# Fitting a minibinder to a DUF3861 family protein

How can a binder cover a patch of hydrophobic side chains when charged groups run through and around it? Burying nonpolar surface is generally favorable, but stripping water from a charge is costly unless a partner takes the water's place. The target, a DUF3861 family protein from Gammaproteobacteria, poses this problem at a largely helical site where methionine, leucine and isoleucine lie among lysines, arginines and acidic residues.

Target sequence: MIPKIRKDKCYRVTIEEITPEQEVAQTLAFEFQDREDVFNIVNNLKQKSGLEPEVATRVGVALRLLGPVMMANRKHELFADFMPHFKTFMQNLKSKVKGK

Starting minibinder, 82 residues: SSAEEQARIDLINFLRAFERFERVLERYVERVRAGEKPSSAELEQAFEDAYAAFDALSDEHARRYFQDFWGAQLRYVLAPSN

Co-folded model of the target and the binder:
């Protein structure tokens, strides 16, 4: 069986630098596609990782942004030596999500 | 060519290992949700086999399947456990 092609979701990320006066100083925006529901992944990490909710949010978003990039470019000199360590990180995360 | 033949062999191996990994994962999750305490040994082996097979893919084939594989890996990491 050829693996099924799932319908991608499209996401927009906006990062704003906020001054102490709560005004926007700079904005960075980009879009990406992801096969998985980013919000479900973040919620799972909040519930299961043992991390504080805001930290789990940052980790979950970072995984959705960086993970596919590294997998697609696993042999690129920037990523190749890191890939075994990233695999280990994901295994460690699995251990924490299990809740022991 | 020999490189093209090897890439095709590696693709076939990946498709088989990935299909098995997804099937074993689905069954494991179903058993846990049913209240069973299945061993994770078969699932862990299926993941390792699929990961090694993905890593062996040519760049062309990896770019075709990385979203599917990454999605499955993340579902594996976040799967319910007994």
């Amino acid at each position: 069986m050829i693996p099924k092609i799932r319908k991608d979701k499209c996401y927009r990320v906006t990062i704003e630098e906020i001054t102490p006066e709560q005004e926007v100083a700079q904005t960075l925006a980009f879009e990406f596609q992801d096969r998985e529901d980013v919000f479900n992944i973040v919620n799972n990490l909040k519930q299961k990782s043992g991390l504080e909710p805001e930290v789990a949010t940052r980790v979950g978003v970072a995984l959705r942004l960086l993970g596919p990039v590294m997998m697609a470019n696993r042999k690129h000199e920037l990523f190749a030596d890191f890939m075994p360590h990233f695999k280990t990180f994901m295994q460690n995360l699995k251990s924490k999500v299990k809740g022991k | 060519s020999s490189a093209e033949e090897q890439a095709r062999i590696d693709l076939i191996n990946f498709l088989r290992a990935f299909e098995r990994f997804e099937r074993v994962l689905e069954r494991y999750v179903e058993r846990v949700r049913a209240g069973e305490k299945p061993s994770s040994a078969e699932l862990e082996q299926a993941f390792e086999d699929a990961y090694a097979a993905f890593d062996a893919l040519s760049d062309e084939h990896a770019r075709r399947y990385f979203q599917d594989f990454w999605g499955a890996q993340l579902r594996y990491v976040l799967a319910p456990s007994n």

The structures and binding effects described here all come from computational prediction, and none has been measured in a laboratory. Each trial alters the best design so far, called the reference, and is compared with it.

## Trial 1: V to M at position 77

V77, in the binder's third helix, rests against the target's M90, L93 and K94. What happens when it becomes methionine?

The modelled interface deteriorates, so the reference keeps valine. The variant has no reliable bound arrangement to inspect, but a longer side chain may fit poorly where compact valine already reaches the target.

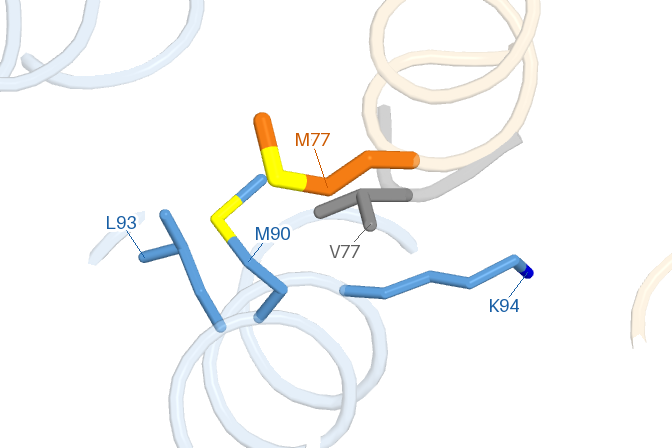
V to M at position 77, with the old side chain in gray, the new one in orange, and target residues M90, L93 and K94 in blue. The close-ups each come from a single predicted structure, whose polar contacts are dashed; the text counts only contacts that most of the models share.

## Trial 2: W to I at position 70

On the same helix, W70 spreads across the target's L63, R64, G67, P68, M71, F86 and M90. How does isoleucine fare in its place?

The variant is predicted to bind worse and is dropped. Its placement on the target is uncertain. Plausibly, branched isoleucine gives up the ring's broad coverage and offers no polar group in exchange.

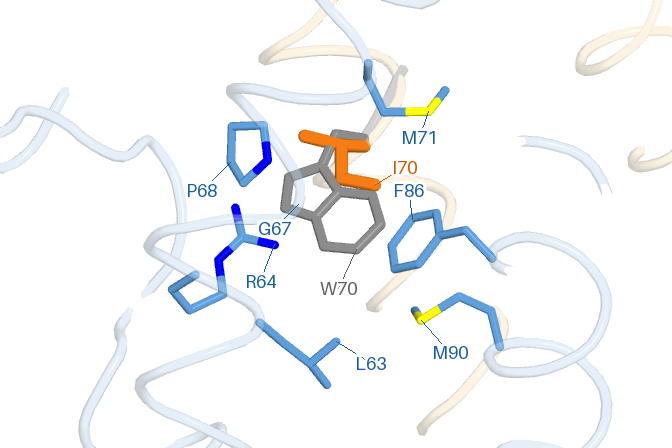
W to I at position 70, with target residues L63, R64, G67, P68, M71, F86 and M90.

## Trial 3: F to Y at position 47 and D to P at position 59

F47, in the binder's second helix, grazes the target's K87 and Q91, while D59, early in the third, forms a salt bridge with the target's R74. What follows from introducing tyrosine and proline?

Predicted binding worsens, and neither mutation is kept. No dependable pose emerges. Proline cannot make the salt bridge and also constrains the backbone, which makes it a reasonable suspect, but its effect cannot be separated from tyrosine's.

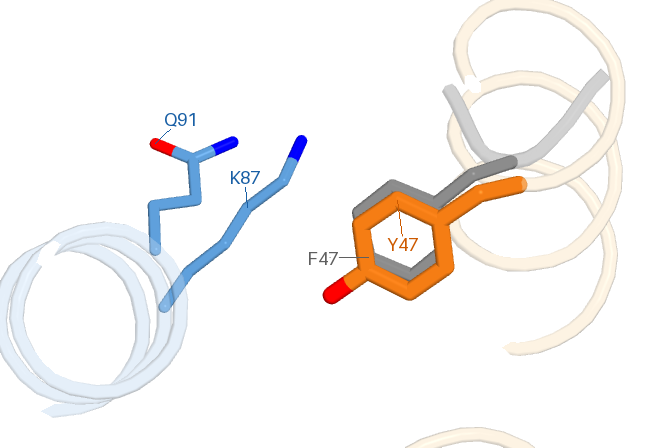
F to Y at position 47, beside target residues K87 and Q91.

## Trial 4: L to F at position 57 and L to R at position 78

The binder's loop residue L57 makes a backbone hydrogen bond with the target's R74. L78, in the third helix, lies against the target's I41, N44 and V97. How do phenylalanine and arginine affect the fit?

Together they make the modelled interface deteriorate, and both leucines stay. The new contacts cannot be assigned with confidence. Arginine may bring a charge into mostly nonpolar surroundings, although the bulkier loop residue could also contribute.

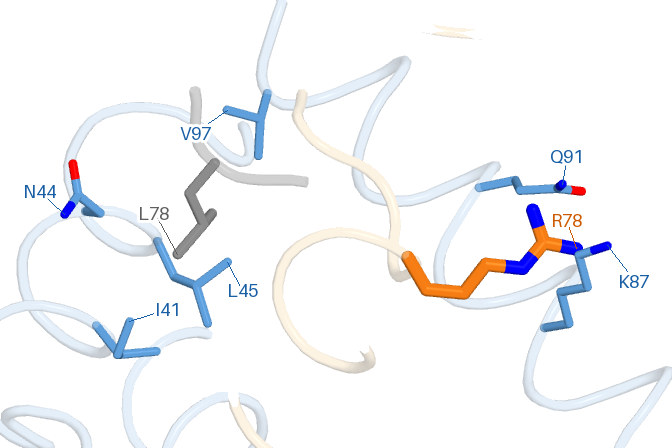
L to R at position 78, with the variant laid onto the earlier design's pose near target residues including I41, N44, L45 and V97.

## Trial 5: W to Q at position 70

The binder's W70 covers a largely nonpolar patch that also includes the target's R64. What does glutamine do here?

Predicted binding is about the same, so the reference stands. Q70 touches the target's G67, P68 and M71 and forms a hydrogen bond with R64. Nearby, the binder's Q67 trades contact with the target's R35 for contact with P68 and a hydrogen bond to D34, while binder L74 and L78 lose touch with target R64 and V97, respectively. The new polar interactions may offset the lost packing, a compensation that isoleucine's side chain cannot supply.

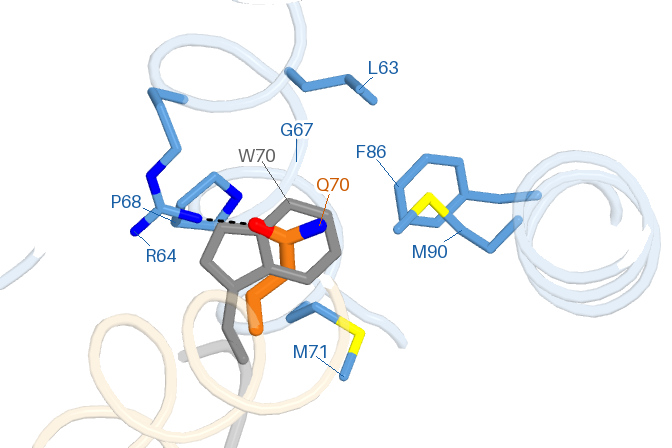
W to Q at position 70, among target residues including R64, G67, P68 and M71.

## Trial 6: V to R at position 77

The binder's V77 sits among the target's M90, L93 and K94. How does this spot respond to arginine?

The design is predicted to bind worse, and valine remains. No convincing complex is obtained. Arginine is long, like methionine, and probably adds the difficulty of a positive charge beside the target's K94.

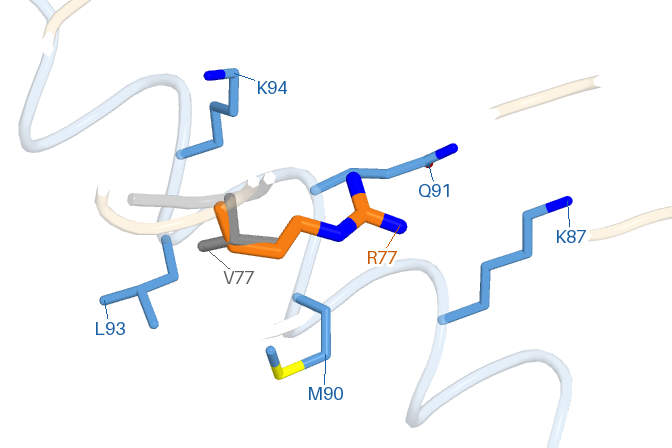
V to R at position 77, with target residues K87, M90, Q91, L93 and K94.

## Trial 7: E to D at position 44 and L to M at position 74

E44, in the binder's second helix, has no consistent contact with the target. L74, in the third, leans on the target's I41 and R64. What comes of substituting aspartate and methionine?

The modelled interface improves greatly, and both mutations enter the reference. D44 only brushes the target's K94, whereas M74 settles against its I41, L63 and M90. Flexible, unbranched methionine may follow this hydrophobic surface better than leucine does. The contacts suggest that explanation, but neither mutation is tested alone, so the gain belongs to the pair.

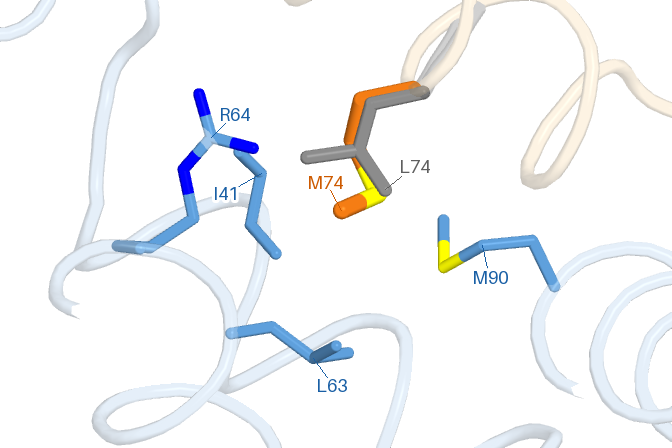
L to M at position 74, with target residues I41, L63, R64 and M90.

## Trial 8: L to F at position 78

In this reference, the binder's L78 contacts the target's I41 and N44. What is the effect of an aromatic ring?

Binding is predicted to weaken, so leucine is retained. F78 keeps those neighbors and also reaches the target's L45 and V97, so the contacts alone do not explain the loss. A rigid ring may touch more of the target while fitting it less comfortably.

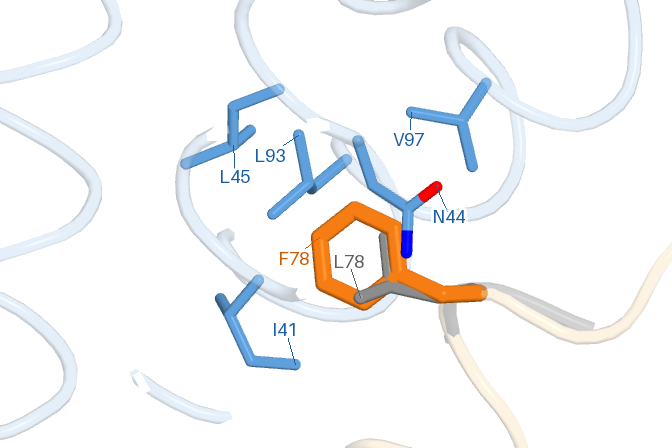
L to F at position 78, with target residues I41, N44, L45, L93 and V97.

## Trial 9: W to H at position 70 and Q to W at position 73

The binder's W70 now covers the target's R64, G67, P68, M71, F86 and M90. A helical turn away, Q73 skims the target's M71 and M90. What if they become histidine and tryptophan?

The modelled interface holds roughly level, and the pair is not adopted. H70 hydrogen-bonds to the target's R64 and keeps the old ring's other neighbors. W73 lies against the target's M71, F86, K87 and M90 and hydrogen-bonds to Q91. Why these additions bring no net benefit is not evident from the contacts.

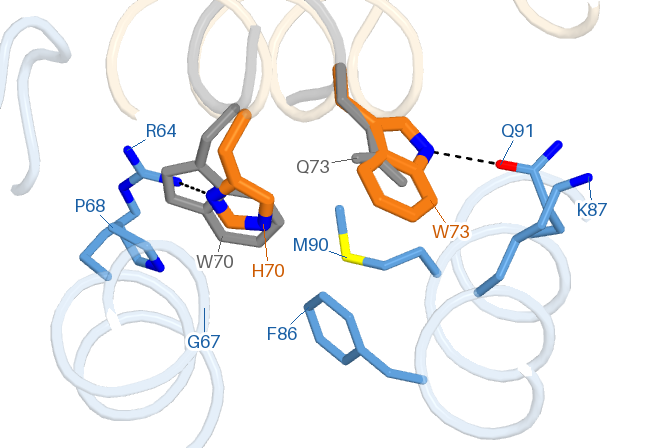
W to H at position 70 and Q to W at position 73, with target residues including R64, F86, K87, M90 and Q91.

## Trial 10: E to N at position 26

E26, in the binder's first helix, touches I2 near the target's amino terminus. Does a change to asparagine matter?

Predicted binding hardly moves, and glutamate stays. N26 has no lasting contact with the target, which suggests that the lost interaction contributes little.

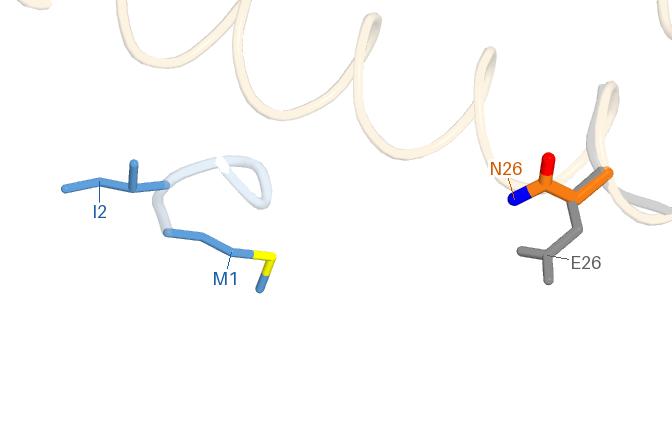
E to N at position 26, near target residues M1 and I2.

## Trial 11: E to A at position 4

E4, also in the binder's first helix, makes no regular contact with the target. What does alanine change?

The modelled interface is essentially unaffected, and the mutation is set aside. A4 is likewise away from the target, so the charge here probably has little bearing on the fit.

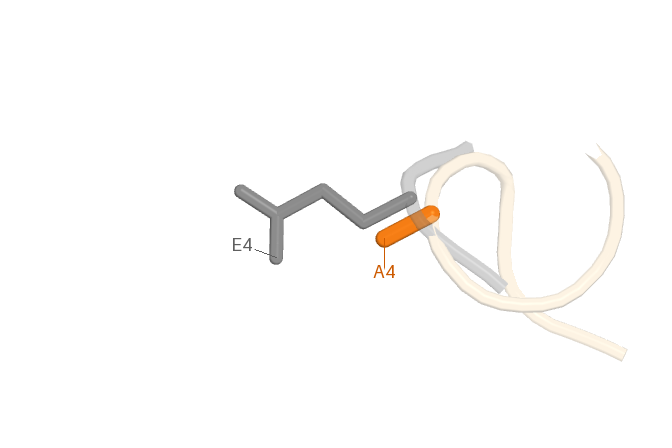
E to A at position 4, with no target residue close enough to be drawn.

## Trial 12: W to H at position 70

The binder's W70 still spans the target's R64, G67, P68, M71, F86 and M90. How does histidine perform when binder Q73 is left in place?

This variant is predicted to bind better and becomes the reference. H70 forms a hydrogen bond with the target's R64 and sits against G67, P68, M71 and F86. Binder Q73 gains packing with target M90, while binder M74 loses contact with target L63.

Histidine seems to combine a flat ring, as in tryptophan, with the hydrogen bond seen for glutamine. Comparison with trial 9 suggests that tryptophan at position 73 cancels this benefit despite its extensive contacts.

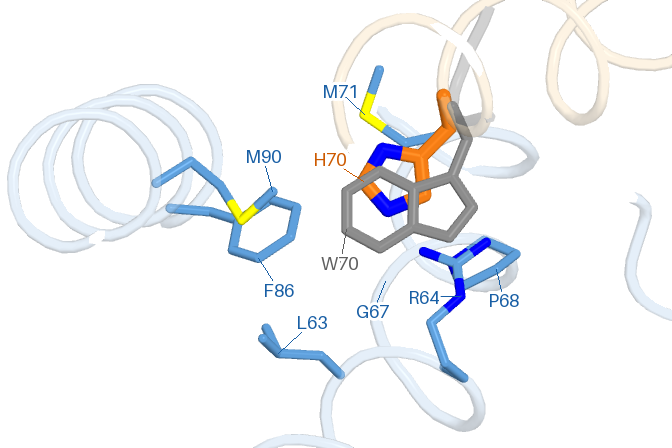
W to H at position 70, among target residues including R64, G67, P68, M71 and F86.

## Trial 13: R to P at position 75 and V to L at position 77

The binder's R75 forms a salt bridge with the target's E36 and lies against the similarly charged R6. Binder V77 still meets the target's M90, L93 and K94. What results from proline and leucine at these positions?

The modelled interface deteriorates sharply, and both mutations are discarded. With no trustworthy pose, the cause can only be inferred. Proline removes the salt bridge and may distort the third helix, while leucine may be too large, as suspected for methionine and arginine at position 77. The share due to each is unknown.

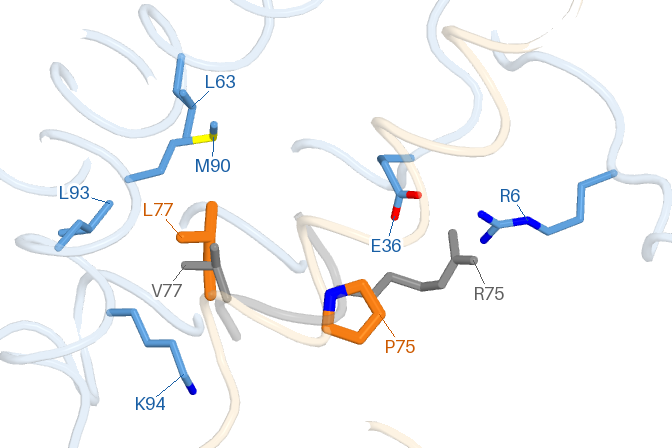
R to P at position 75 and V to L at position 77, with target residues R6, E36, L63, M90, L93 and K94.

## Trial 14: F to A at position 66

F66, in the binder's third helix, presses against the target's P68, M71 and A72. What happens when alanine replaces it?

The modelled interface improves, and alanine is carried forward. A66 still touches the target's M71 and A72, which now also contact binder Y51 and R63, respectively. Binder Q67 gains a hydrogen bond to the target's D34, giving up one to the Q33 backbone and its contact with R35. Removing the ring may let neighboring binder residues settle more closely onto the target.

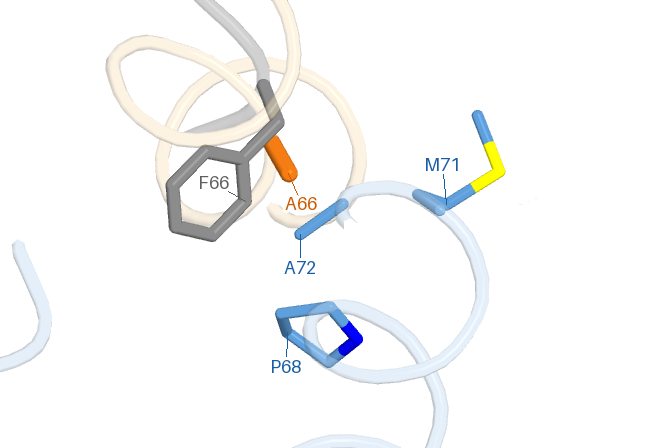
F to A at position 66, with target residues P68, M71 and A72.

## Trial 15: V to F at position 29 and F to E at position 47

V29, in the binder's first helix, has no stable target contact, and binder F47 only just reaches the target's K87. How does the design respond to phenylalanine and glutamate?

It is predicted to bind worse, leaving the reference unchanged. F29 does not engage the target, while E47 forms a salt bridge with its K94. Binder H70 gains contact with target M90 as binder Q73 and V77 lose it, and binder Y76 gains packing and a backbone hydrogen bond with target K98. An exposed salt bridge may not repay the altered packing, and either mutation could disturb the binder's own fold.

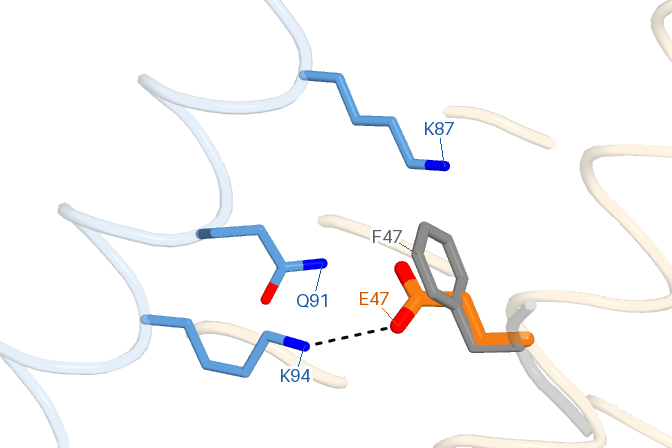
F to E at position 47, with target residues K87, Q91 and K94.

## Trial 16: E to T at position 26

In the current reference, the binder's E26 has no persistent target contact. What difference does threonine make?

Predicted binding stays much the same, and the mutation is not kept. T26 also finds no regular partner, although binder S81 gains contact with target K98. As with asparagine, the result suggests that little depends on this side chain.

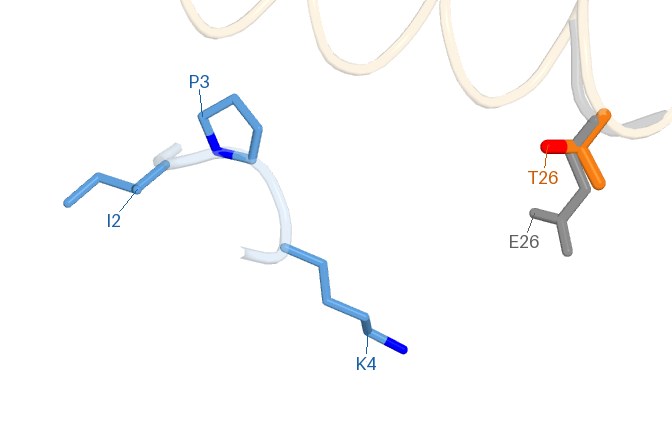
E to T at position 26, near target residues I2, P3 and K4.

## The resulting design

The best design is the reference established in trial 14. It carries E to D at position 44, F to A at position 66, W to H at position 70 and L to M at position 74. It is predicted to bind far better than the start, and its interface is modelled with confidence.

Final sequence: SSAEEQARIDLINFLRAFERFERVLERYVERVRAGEKPSSAELDQAFEDAYAAFDALSDEHARRYAQDFHGAQMRYVLAPSN

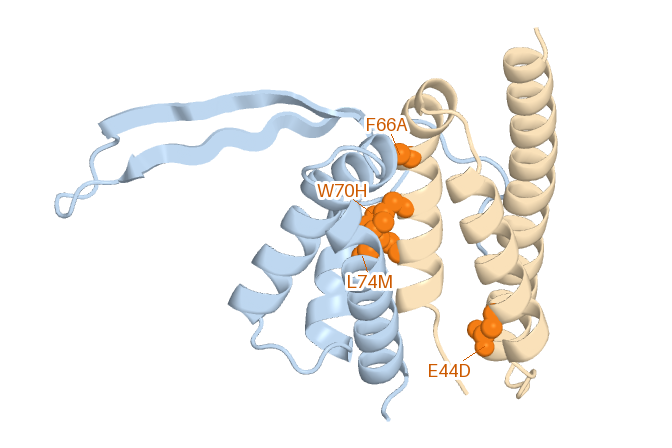
The whole final complex, with the target in pale blue, the binder in pale orange, and side chains that differ from the start as orange spheres.

## What this target wants from a binder

The predictions favor an interface carried by the binder's third helix, with side chains matched closely to the available space. Small alanine suits position 66, and histidine at 70 supplies both ring packing and a hydrogen bond to the target's R64. Flexible methionine at 74, favored together with aspartate at 44, meets the target's I41, L63, R64 and M90 in the final model. Compact valine at 77 and aliphatic leucine at 78 continue the hydrophobic strip.

Around it, the favored model pairs opposite charges: binder E22 and D68 with target R35, binder E48 with target K87, binder D55 and D59 with target R74, and binder R75 with target E36. The binder's aromatic Y51, F54 and F69 gather around target M71. No trial isolates the value of these residues, while binder positions 4 and 26 appear tolerant of the changes tried.

The predictions argue against isoleucine at 70, larger side chains at 77, phenylalanine at 78, and tryptophan at 73 alongside H70. Paired mutations give more tentative warnings about proline in the third helix, arginine at 78 and glutamate at 47. On this surface, adding contacts does not by itself improve predicted binding.